# Fitting a nanobody to an archaeal deacetylase

Greasy side chains gain from being buried, while charged ones pay to leave water. This site on an archaeal PIG-L family deacetylase mixes the two, setting hydrophobic strand residues among lysines, arginines and exposed backbone. A binder has to cover the first kind of surface while accommodating the second. All structures and binding effects described here are computed, not measured.

The target sequence: MKETVLVIAAHNDDQIIGAGGVLAKYAKQGKRIVTIVCSFGVVSHPHLRAEVIKKCRLEECKKADGLLGFAETIYLGLKESKFKDEFKKEAVRERIKDILKKEKPRMIFTHGLDDFHPDHKEVYNFVESIISKNQINCPVFSFDVWSVVKLRKRDLPKMVVNIDDTFGLKMKAILLHESQFSVWMIGMWLLLWKVILKDWLSGKLYGHKYAEVFYRLR

The starting nanobody: QVQLVESGGGLVQPGGSLRLSCAASGITSGNNFMGWYRQAPGKQRELVARSSSFGLIEYADSVKGRFTISRDNDKSTVYLQMNSLKPEDTAVYYCNIEEFDWDAPGPRNSWGQGTQVTVSS

Folding the sequences together gives this model.
């Protein structure tokens, strides 16, 4: 039976931006990659109908999962900007608990404390709460999507993964999220360049061309 | 049940190098971290480096760039290459395995007996 690596992400593509290199590496090794995406991310296109954006993002995710060899993406459908209240709902908590019991993941990746996006912080807080209740019995690592380059000692990564062989796949998978890279989405283009720079600098620091870095939460 | 056997400690001059190894037997979970902690006299035991069974590596800030951990999955052995040693690296180095089992209430830790590393000017 395949070993499961689980990702808990706020929005579609956060898991690829933060950990796409290492996840592609594990997929190549035959591991089962399962992602829980909390919301569909429809707020980023306020001029379009939510159902149109939802369909686009689901198709993009399917293409990216196919490229990377990921097994499944599970959408919780939580309301953006309302995650604190959404995680209080028993139905949401039970759904996540059932996924954890079914998958029994060997490792979890999720958002980090220093991410400045409010939804990412609420995912971090929720995962920390289930760790403190002993509902997770595996290592848990955090990635960053919206954070600045850290130079302080406490912000140095705890885990460093060489992604020279999967960096190209990571970039292709990010760009398959075409709805996020229209001419009107300048912030997403800037995020792409930040990701490239961060992975390149991390690689140079640790003797690789590219690397992904993580903090251990458990 | 898990037995950890360390080797490779000793006395070395500042700037020198040592290579520690730790062989494990009786491992019950394939989902684990193996690595090294150290404890200087009068100080708390601190993480030095550890490697997961999935190839993820963690270093203490104080040893980054000087120490390198590696893991031989076939032999259940972890190695710590210590370069550019300083007097403040003097401590007893303990091998550790932290095992995760979904059916247990939390991680299980096992420790070796320790090996002395002394960096003397």
């Amino acid at each position: 039976m395949k070993e499961t690596v689980l990702v808990i992400a706020a929005h579609n593509d956060d898991q690829i931006i933060g950990a796409g290199g290492v996840l592609a590496k594990y997929a190549k090794q035959g591991k089962r990659i399962v992602t829980i995406v909390c919301s569909f991310g429809v707020v980023s296109h306020p001029h379009l109908r939510a159902e149109v954006i939802k369909k686009c993002r689901l198709e993009e995710c399917k293409k990216a999962d196919g490229l990377l060899g990921f097994a499944e993406t599970i959408y919780l459908g939580l309301k953006e900007s309302k995650f604190k209240d959404e995680f209080k709902k028993e139905a949401v908590r039970e759904r996540i608990k059932d996924i954890l019991k079914k998958e029994k993941p060997r490792m979890i990746f999720t958002h980090g404390l220093d991410d400045f996006h409010p939804d990412h912080k609420e995912v971090y807080n929720f995962v920390e709460s289930i760790i403190s209740k002993n509902q997770i019995n595996c290592p848990v690592f955090s990635f960053d999507v919206w954070s600045v380059v850290k130079l302080r000692k406490r912000d140095l990564p705890k885990m460093v993964v060489n992604i020279d062989d999967t960096f190209g796949l990571k970039m292709k998978a990010i760009l398959l999220h075409e709805s996020q890279f229209s001419v009107w989405m300048i912030g997403m283009w800037l995020l792409l360049w930040k990701v490239i720079l961060k992975d390149w600098l991390s690689g140079k620091l640790y003797g690789h061309k590219y690397a992904e870095v993580f903090y251990r939460l458990r | 049940q898990v037995q950890l056997v360390e080797s490779g400690g000793g006395l070395v001059q500042p700037g020198g190098s040592l290579r520690l190894s730790c062989a494990a037997s009786g491992i019950t979970s394939g989902n684990n971290f193996m690595g090294w902690y150290r404890q200087a006299p009068g100080k708390q035991r601190e993480l030095v480096a550890r490697s997961s069974s999935f190839g993820l590596i963690e270093y203490a800030d104080s040893v980054k760039g000087r120490f390198t951990i590696s893991r031989d999955n076939d032999k259940s052995t972890v190695y710590l290459q210590m370069n550019s040693l300083k007097p403040e690296d003097t401590a007893v180095y303990y091998c550790n395995i932290e095992e995760f089992d979904w059916d247990a209430p939390g991680p299980r830790n096992s420790w070796g007996q320790g090996t002395q590393v002394t960096v003397s000017s």

Residues are numbered sequentially along each chain, without an antibody numbering scheme. Each candidate is made from, and compared with, the best design so far, called the template.

## 1. G55D

The binder's Gly55, in CDR2, has no steady contact with the target. Predicted affinity improves with aspartate here, and this candidate becomes the template.

Asp55 brushes the target's Gln29, Val160 and Val161. It may offer a polar partner at the rim of the site, though such light contacts explain little.

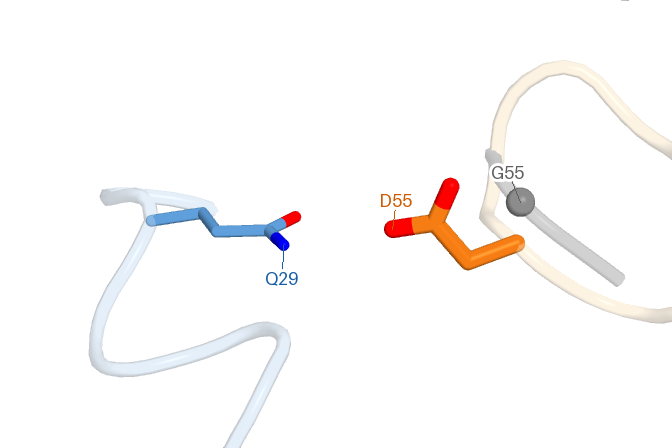
G55D beside the target's Gln29, with the old side chain in gray, the new one in orange and target residues in blue. Dashes in these pictures mark polar contacts in a single prediction; some don't hold up in repeat predictions, and the text doesn't count them.

## 2. D101S

Asp101, in the binder's CDR3, only grazes the target's Asn137. The D101S variant is predicted to bind about as well as the template, which stays in place.

Serine grazes the same residue, suggesting that the charge here contributes little.

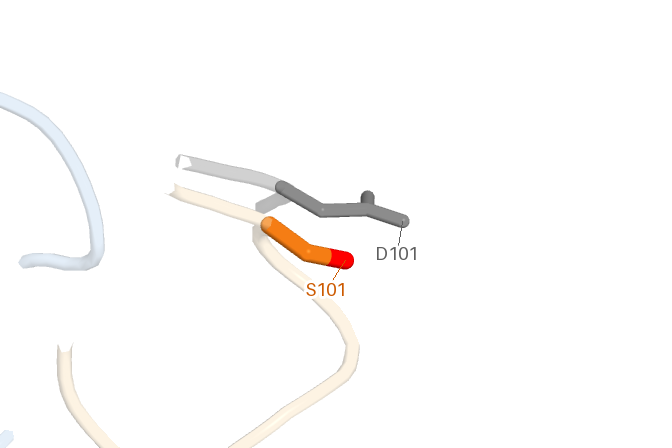
Close-up of D101S, with no target residue near enough to be drawn.

## 3. I57T

The binder's Ile57 forms a backbone-to-backbone hydrogen bond with the target's Val160. Affinity with threonine is estimated to be close to the template's, so isoleucine stays.

Thr57 has no steady target contact. The backbone bond may be dispensable, or offset by new hydrogen bonds from the binder's Trp102 to the target backbone.

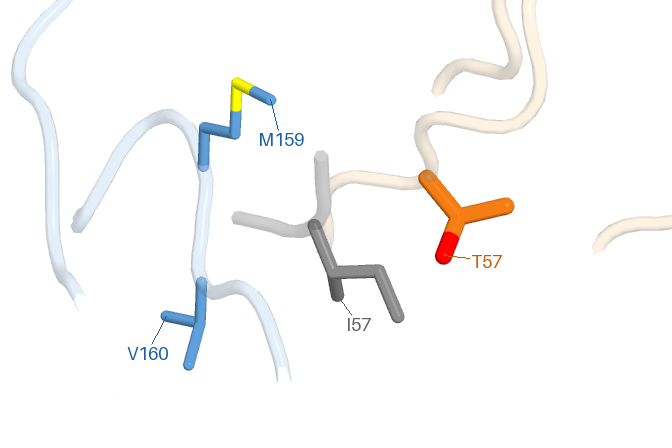
I57T with the target's Met159 and Val160.

## 4. F100E

The binder's Phe100, in CDR3, rests against the target's Cys138 and Pro139. With glutamate, the computed result is a large loss in binding, and the mutation is dropped.

No reliable pose emerges, so there are no new contacts to inspect. A carboxylate is probably a poor cover for this nonpolar patch.

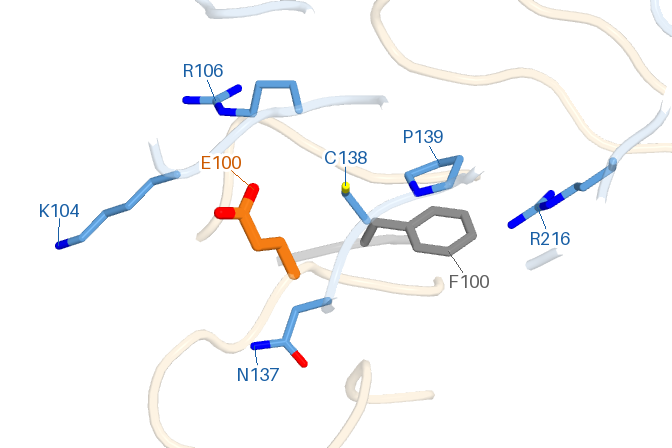
F100E with the target's Lys104, Arg106, Asn137, Cys138, Pro139 and Arg216.

## 5. S52G, E58D and F100I

In the binder, Ser52 has no steady contact, Glu58 lies against the target's Lys158 and Met159, and Phe100 covers Cys138 and Pro139. Predicted binding deteriorates sharply, and the template is unchanged.

The complex cannot be modelled with confidence. Glycine could loosen CDR2 while the smaller side chains lose reach, but their effects cannot be separated.

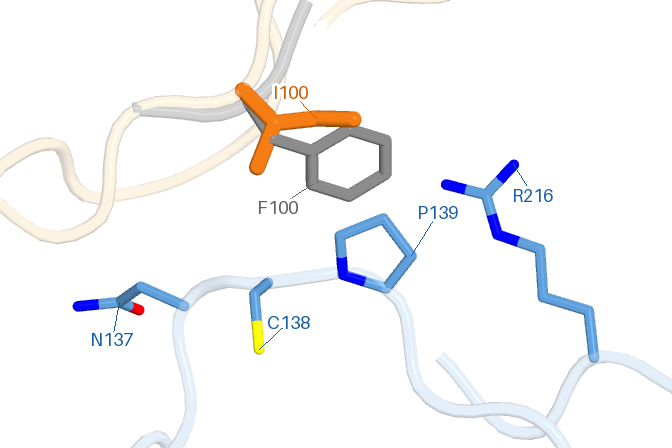
F100I with the target's Asn137, Cys138, Pro139 and Arg216.

## 6. I57L

This candidate revisits the binder's Ile57, whose backbone pairs with the target's Val160. Predicted affinity is retained with leucine, and the template stands.

Leu57 only skims Met159 and Val160. Together with the threonine result, this suggests that the side chain here bears little load.

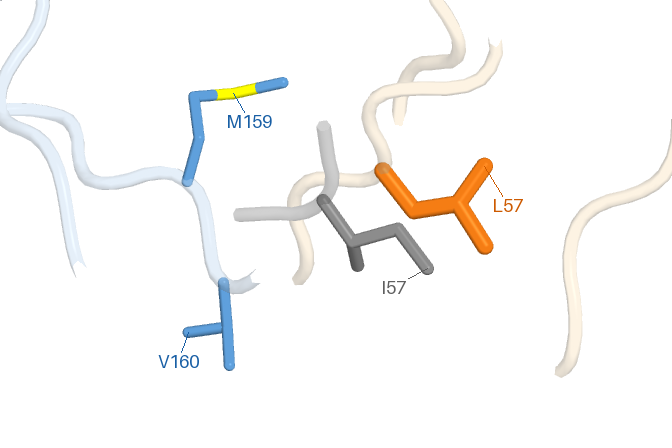
I57L with the target's Met159 and Val160.

## 7. E58V

The binder's Glu58 leans on the target's Lys158 and Met159. The E58V variant is expected to bind much like the template and is not carried forward.

Val58 keeps those contacts and adds Pro157, while the binder's Asp61 forms a salt bridge with Lys158. However, the binder's Phe33, Phe54 and Leu56 lose contacts. The changes may cancel, and a negative charge at 58 appears unnecessary.

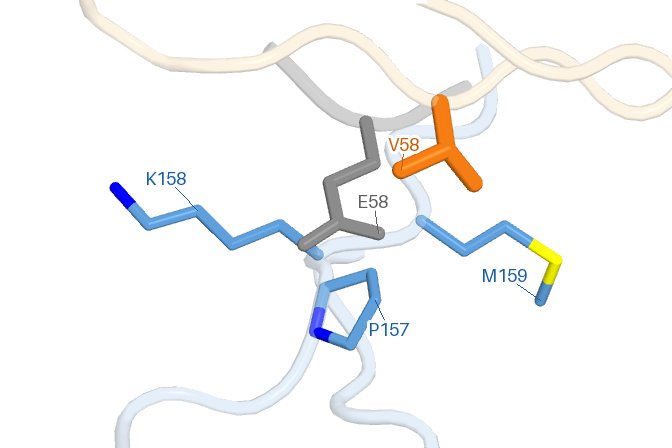
E58V with the target's Pro157, Lys158 and Met159.

## 8. G30E, F33Q and A104D

The binder's Gly30 and Ala104 lightly touch the target's Arg106 and Asn137, respectively. Its Phe33, in CDR1, sits against Pro139, Phe141, Met159 and Arg216. Affinity is estimated to be far below the template's, and the mutations are discarded.

There is no trustworthy pose. Replacing a well-packed ring with a polar amide is a plausible cause, but either new charge could also contribute.

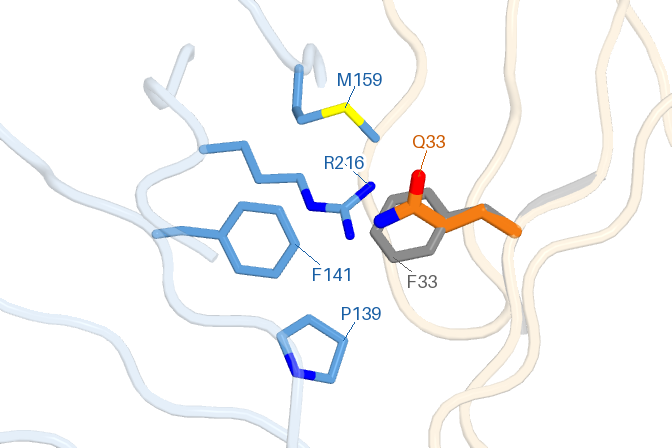
F33Q, with the variant laid onto the earlier design's pose, among the target's Pro139, Phe141, Met159 and Arg216.

## 9. L56V

The binder's Leu56 nestles among the target's Met107, Phe141, Met159, Val161 and Phe214. With valine, the prediction is a gain in binding, making this the new template.

The shorter side chain keeps Met107, Phe141 and Met159. Elsewhere, the binder's Asn31 and Ser53 gain hydrogen bonds to the target's Arg106, and Glu58 forms a salt bridge with Arg216, although backbone bonds from Phe54 and Ile57 disappear. In this setting, valine may trade packing for a useful polar arrangement.

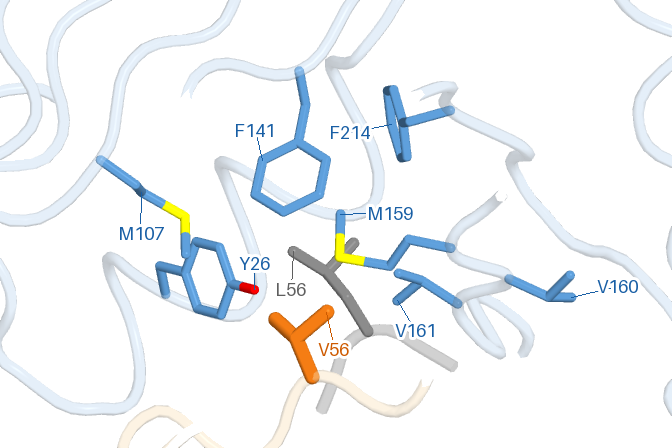
L56V with the target's Tyr26, Met107, Phe141, Met159, Val160, Val161 and Phe214.

## 10. F100I

The binder's Phe100 now spans the target's Asn137, Cys138, Pro139 and Arg218. Modelled binding falls steeply with isoleucine, so phenylalanine stays.

No dependable pose is found. This particular template may rely on the ring's broad coverage, which isoleucine cannot match.

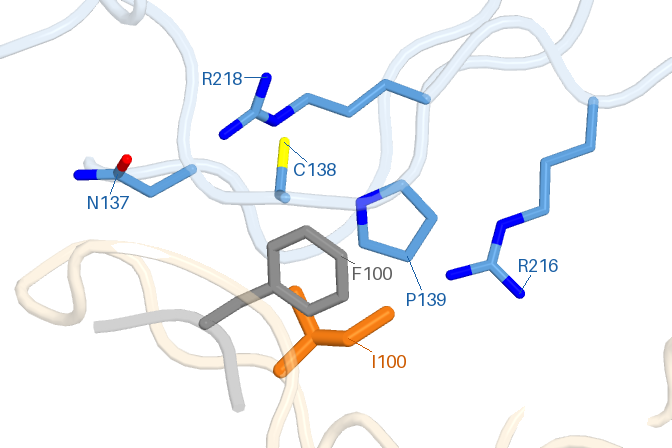
F100I with the target's Asn137, Cys138, Pro139, Arg216 and Arg218.

## 11. G30F, W102F and P107S

The binder's Gly30 backbone hydrogen-bonds to the target's Arg106, and its Pro107 touches Arg218. Its Trp102 lies among the target's Leu100, Lys104, Pro105, Ile136, Asn137 and Cys138, hydrogen-bonding to the backbone of Pro105 and Asn137. Predicted affinity is greatly diminished, and the template is kept.

The pose is uncertain. Phenylalanine lacks tryptophan's breadth and ring NH, but changing a glycine and a proline could also disturb the loops.

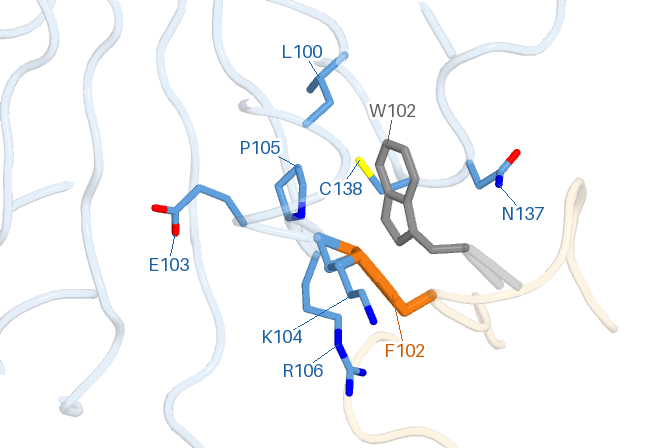
W102F with the target's Leu100, Glu103, Lys104, Pro105, Arg106, Asn137 and Cys138.

## 12. V56L, E58Q and W102G

The binder's Val56 contacts the target's Met107, Phe141 and Met159, Glu58 pairs with Arg216, and Trp102 fills the niche between Pro105 and Ile136. This variant is predicted to be a much weaker binder and is set aside.

It yields no convincing pose. Glycine would leave the niche empty, a likely cost, though this candidate does not isolate it.

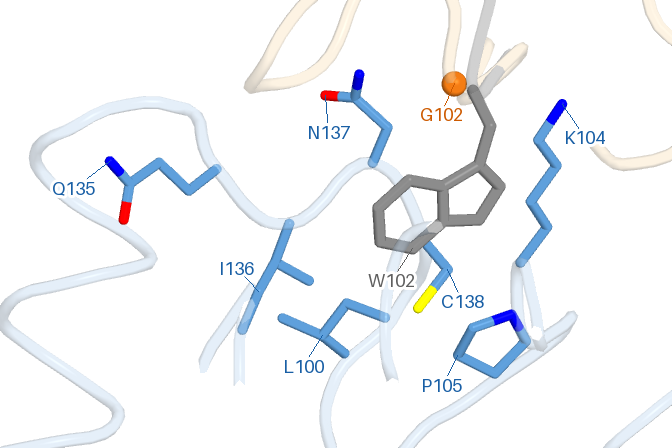
W102G, with the variant laid onto the earlier design's pose, among the target's Leu100, Lys104, Pro105, Gln135, Ile136, Asn137 and Cys138.

## 13. V56L, E58Q and F100I

Again the binder's Val56 contacts the target's Met107, Phe141 and Met159, and Glu58 pairs with Arg216. Phe100 covers Pro139 and its neighbors. Affinity is estimated to be far higher than the template's, and all three mutations are carried forward.

Leu56 regains Val161 and Phe214, Gln58 settles against Pro157 and Met159, and Ile100 touches only Pro139. The binder's Phe33 recovers Met159, Phe54 recovers its backbone bond to Tyr26, and Asp55 reaches Lys25. The hydrogen bonds to Arg106 from the binder's Gly30, Asn31 and Ser53 that marked the previous template give way.

Fuller packing on the target's strands may make the ring at 100 unnecessary. Since F100I alone was predicted to be very costly, the mutations appear interdependent, and none can take sole credit.

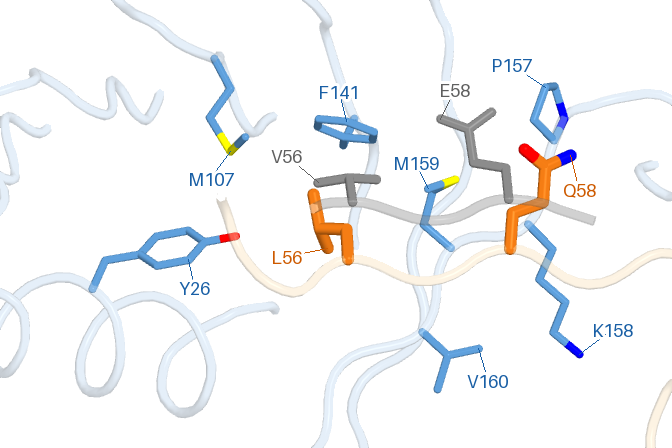
V56L and E58Q with the target's Tyr26, Met107, Phe141, Pro157, Lys158, Met159 and Val160.

## 14. D55G

The binder's Asp55 now lies against the target's Lys25 and hydrogen-bonds to Gln29. With glycine, the computed outcome is a heavy loss in binding, so aspartate stays.

Gly55 makes no steady contact, the pose shifts, and the binder's Leu56 loses the target's Met107. Aspartate probably helps hold CDR2 in position, consistent with candidate 1.

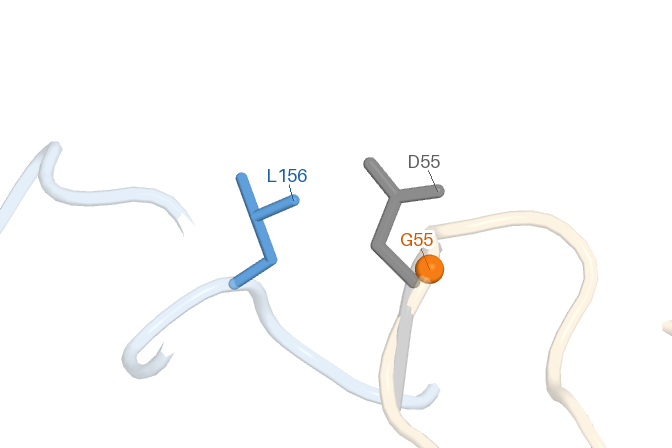
D55G, with the old binder laid onto the new pose, near the target's Leu156.

## 15. W102S

The binder's Trp102 occupies the niche lined by the target's Leu100, Lys104, Pro105, Ile136, Asn137 and Cys138. Predicted binding drops sharply with serine, and the template stands.

No credible pose remains. This single mutation supports the inference that the large ring is an anchor, and fits the results with phenylalanine and glycine.

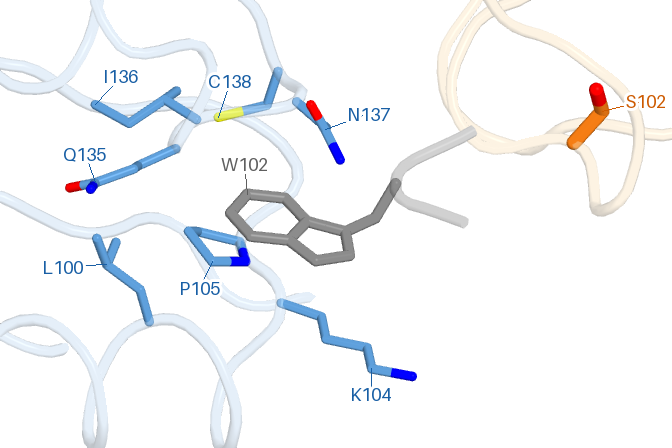
W102S, with the variant laid onto the earlier design's pose, among the target's Leu100, Lys104, Pro105, Gln135, Ile136, Asn137 and Cys138.

## What this target wants

The best design is candidate 13, which differs from the start by G55D, E58Q and F100I. It has a confidently modelled interface and is predicted to bind far better than the starting nanobody.

Its sequence: QVQLVESGGGLVQPGGSLRLSCAASGITSGNNFMGWYRQAPGKQRELVARSSSFDLIQYADSVKGRFTISRDNDKSTVYLQMNSLKPEDTAVYYCNIEEIDWDAPGPRNSWGQGTQVTVSS

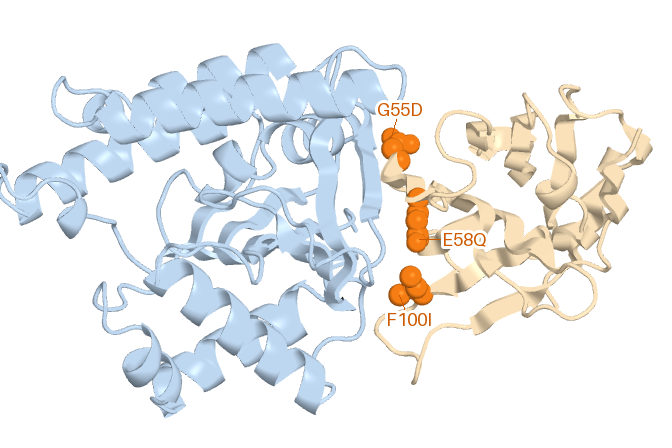
The final complex, with the target in pale blue, the binder in pale orange and side chains that differ from the start as orange spheres.

The predictions favor hydrophobic anchors with a polar rim. In CDR3, they favor tryptophan at 102, filling the target's niche around Pro105 and Ile136. In CDR2, they favor Asp55 beside the target's Lys25 and Gln29, and an aliphatic residue at 56 against Met107, Phe141 and Met159. The binder's Phe33 and Phe54 also pack broadly, and its Glu98 pairs with the target's Arg216, though none is tested alone.

Binder positions 56, 58 and 100 are best chosen together, with leucine, glutamine and isoleucine the favored combination, while 57 and 101 tolerate the substitutions tried. The predictions argue against shrinking Trp102, putting glycine at 55, placing glutamate at 100, or swapping Phe100 for isoleucine without the accompanying CDR2 changes.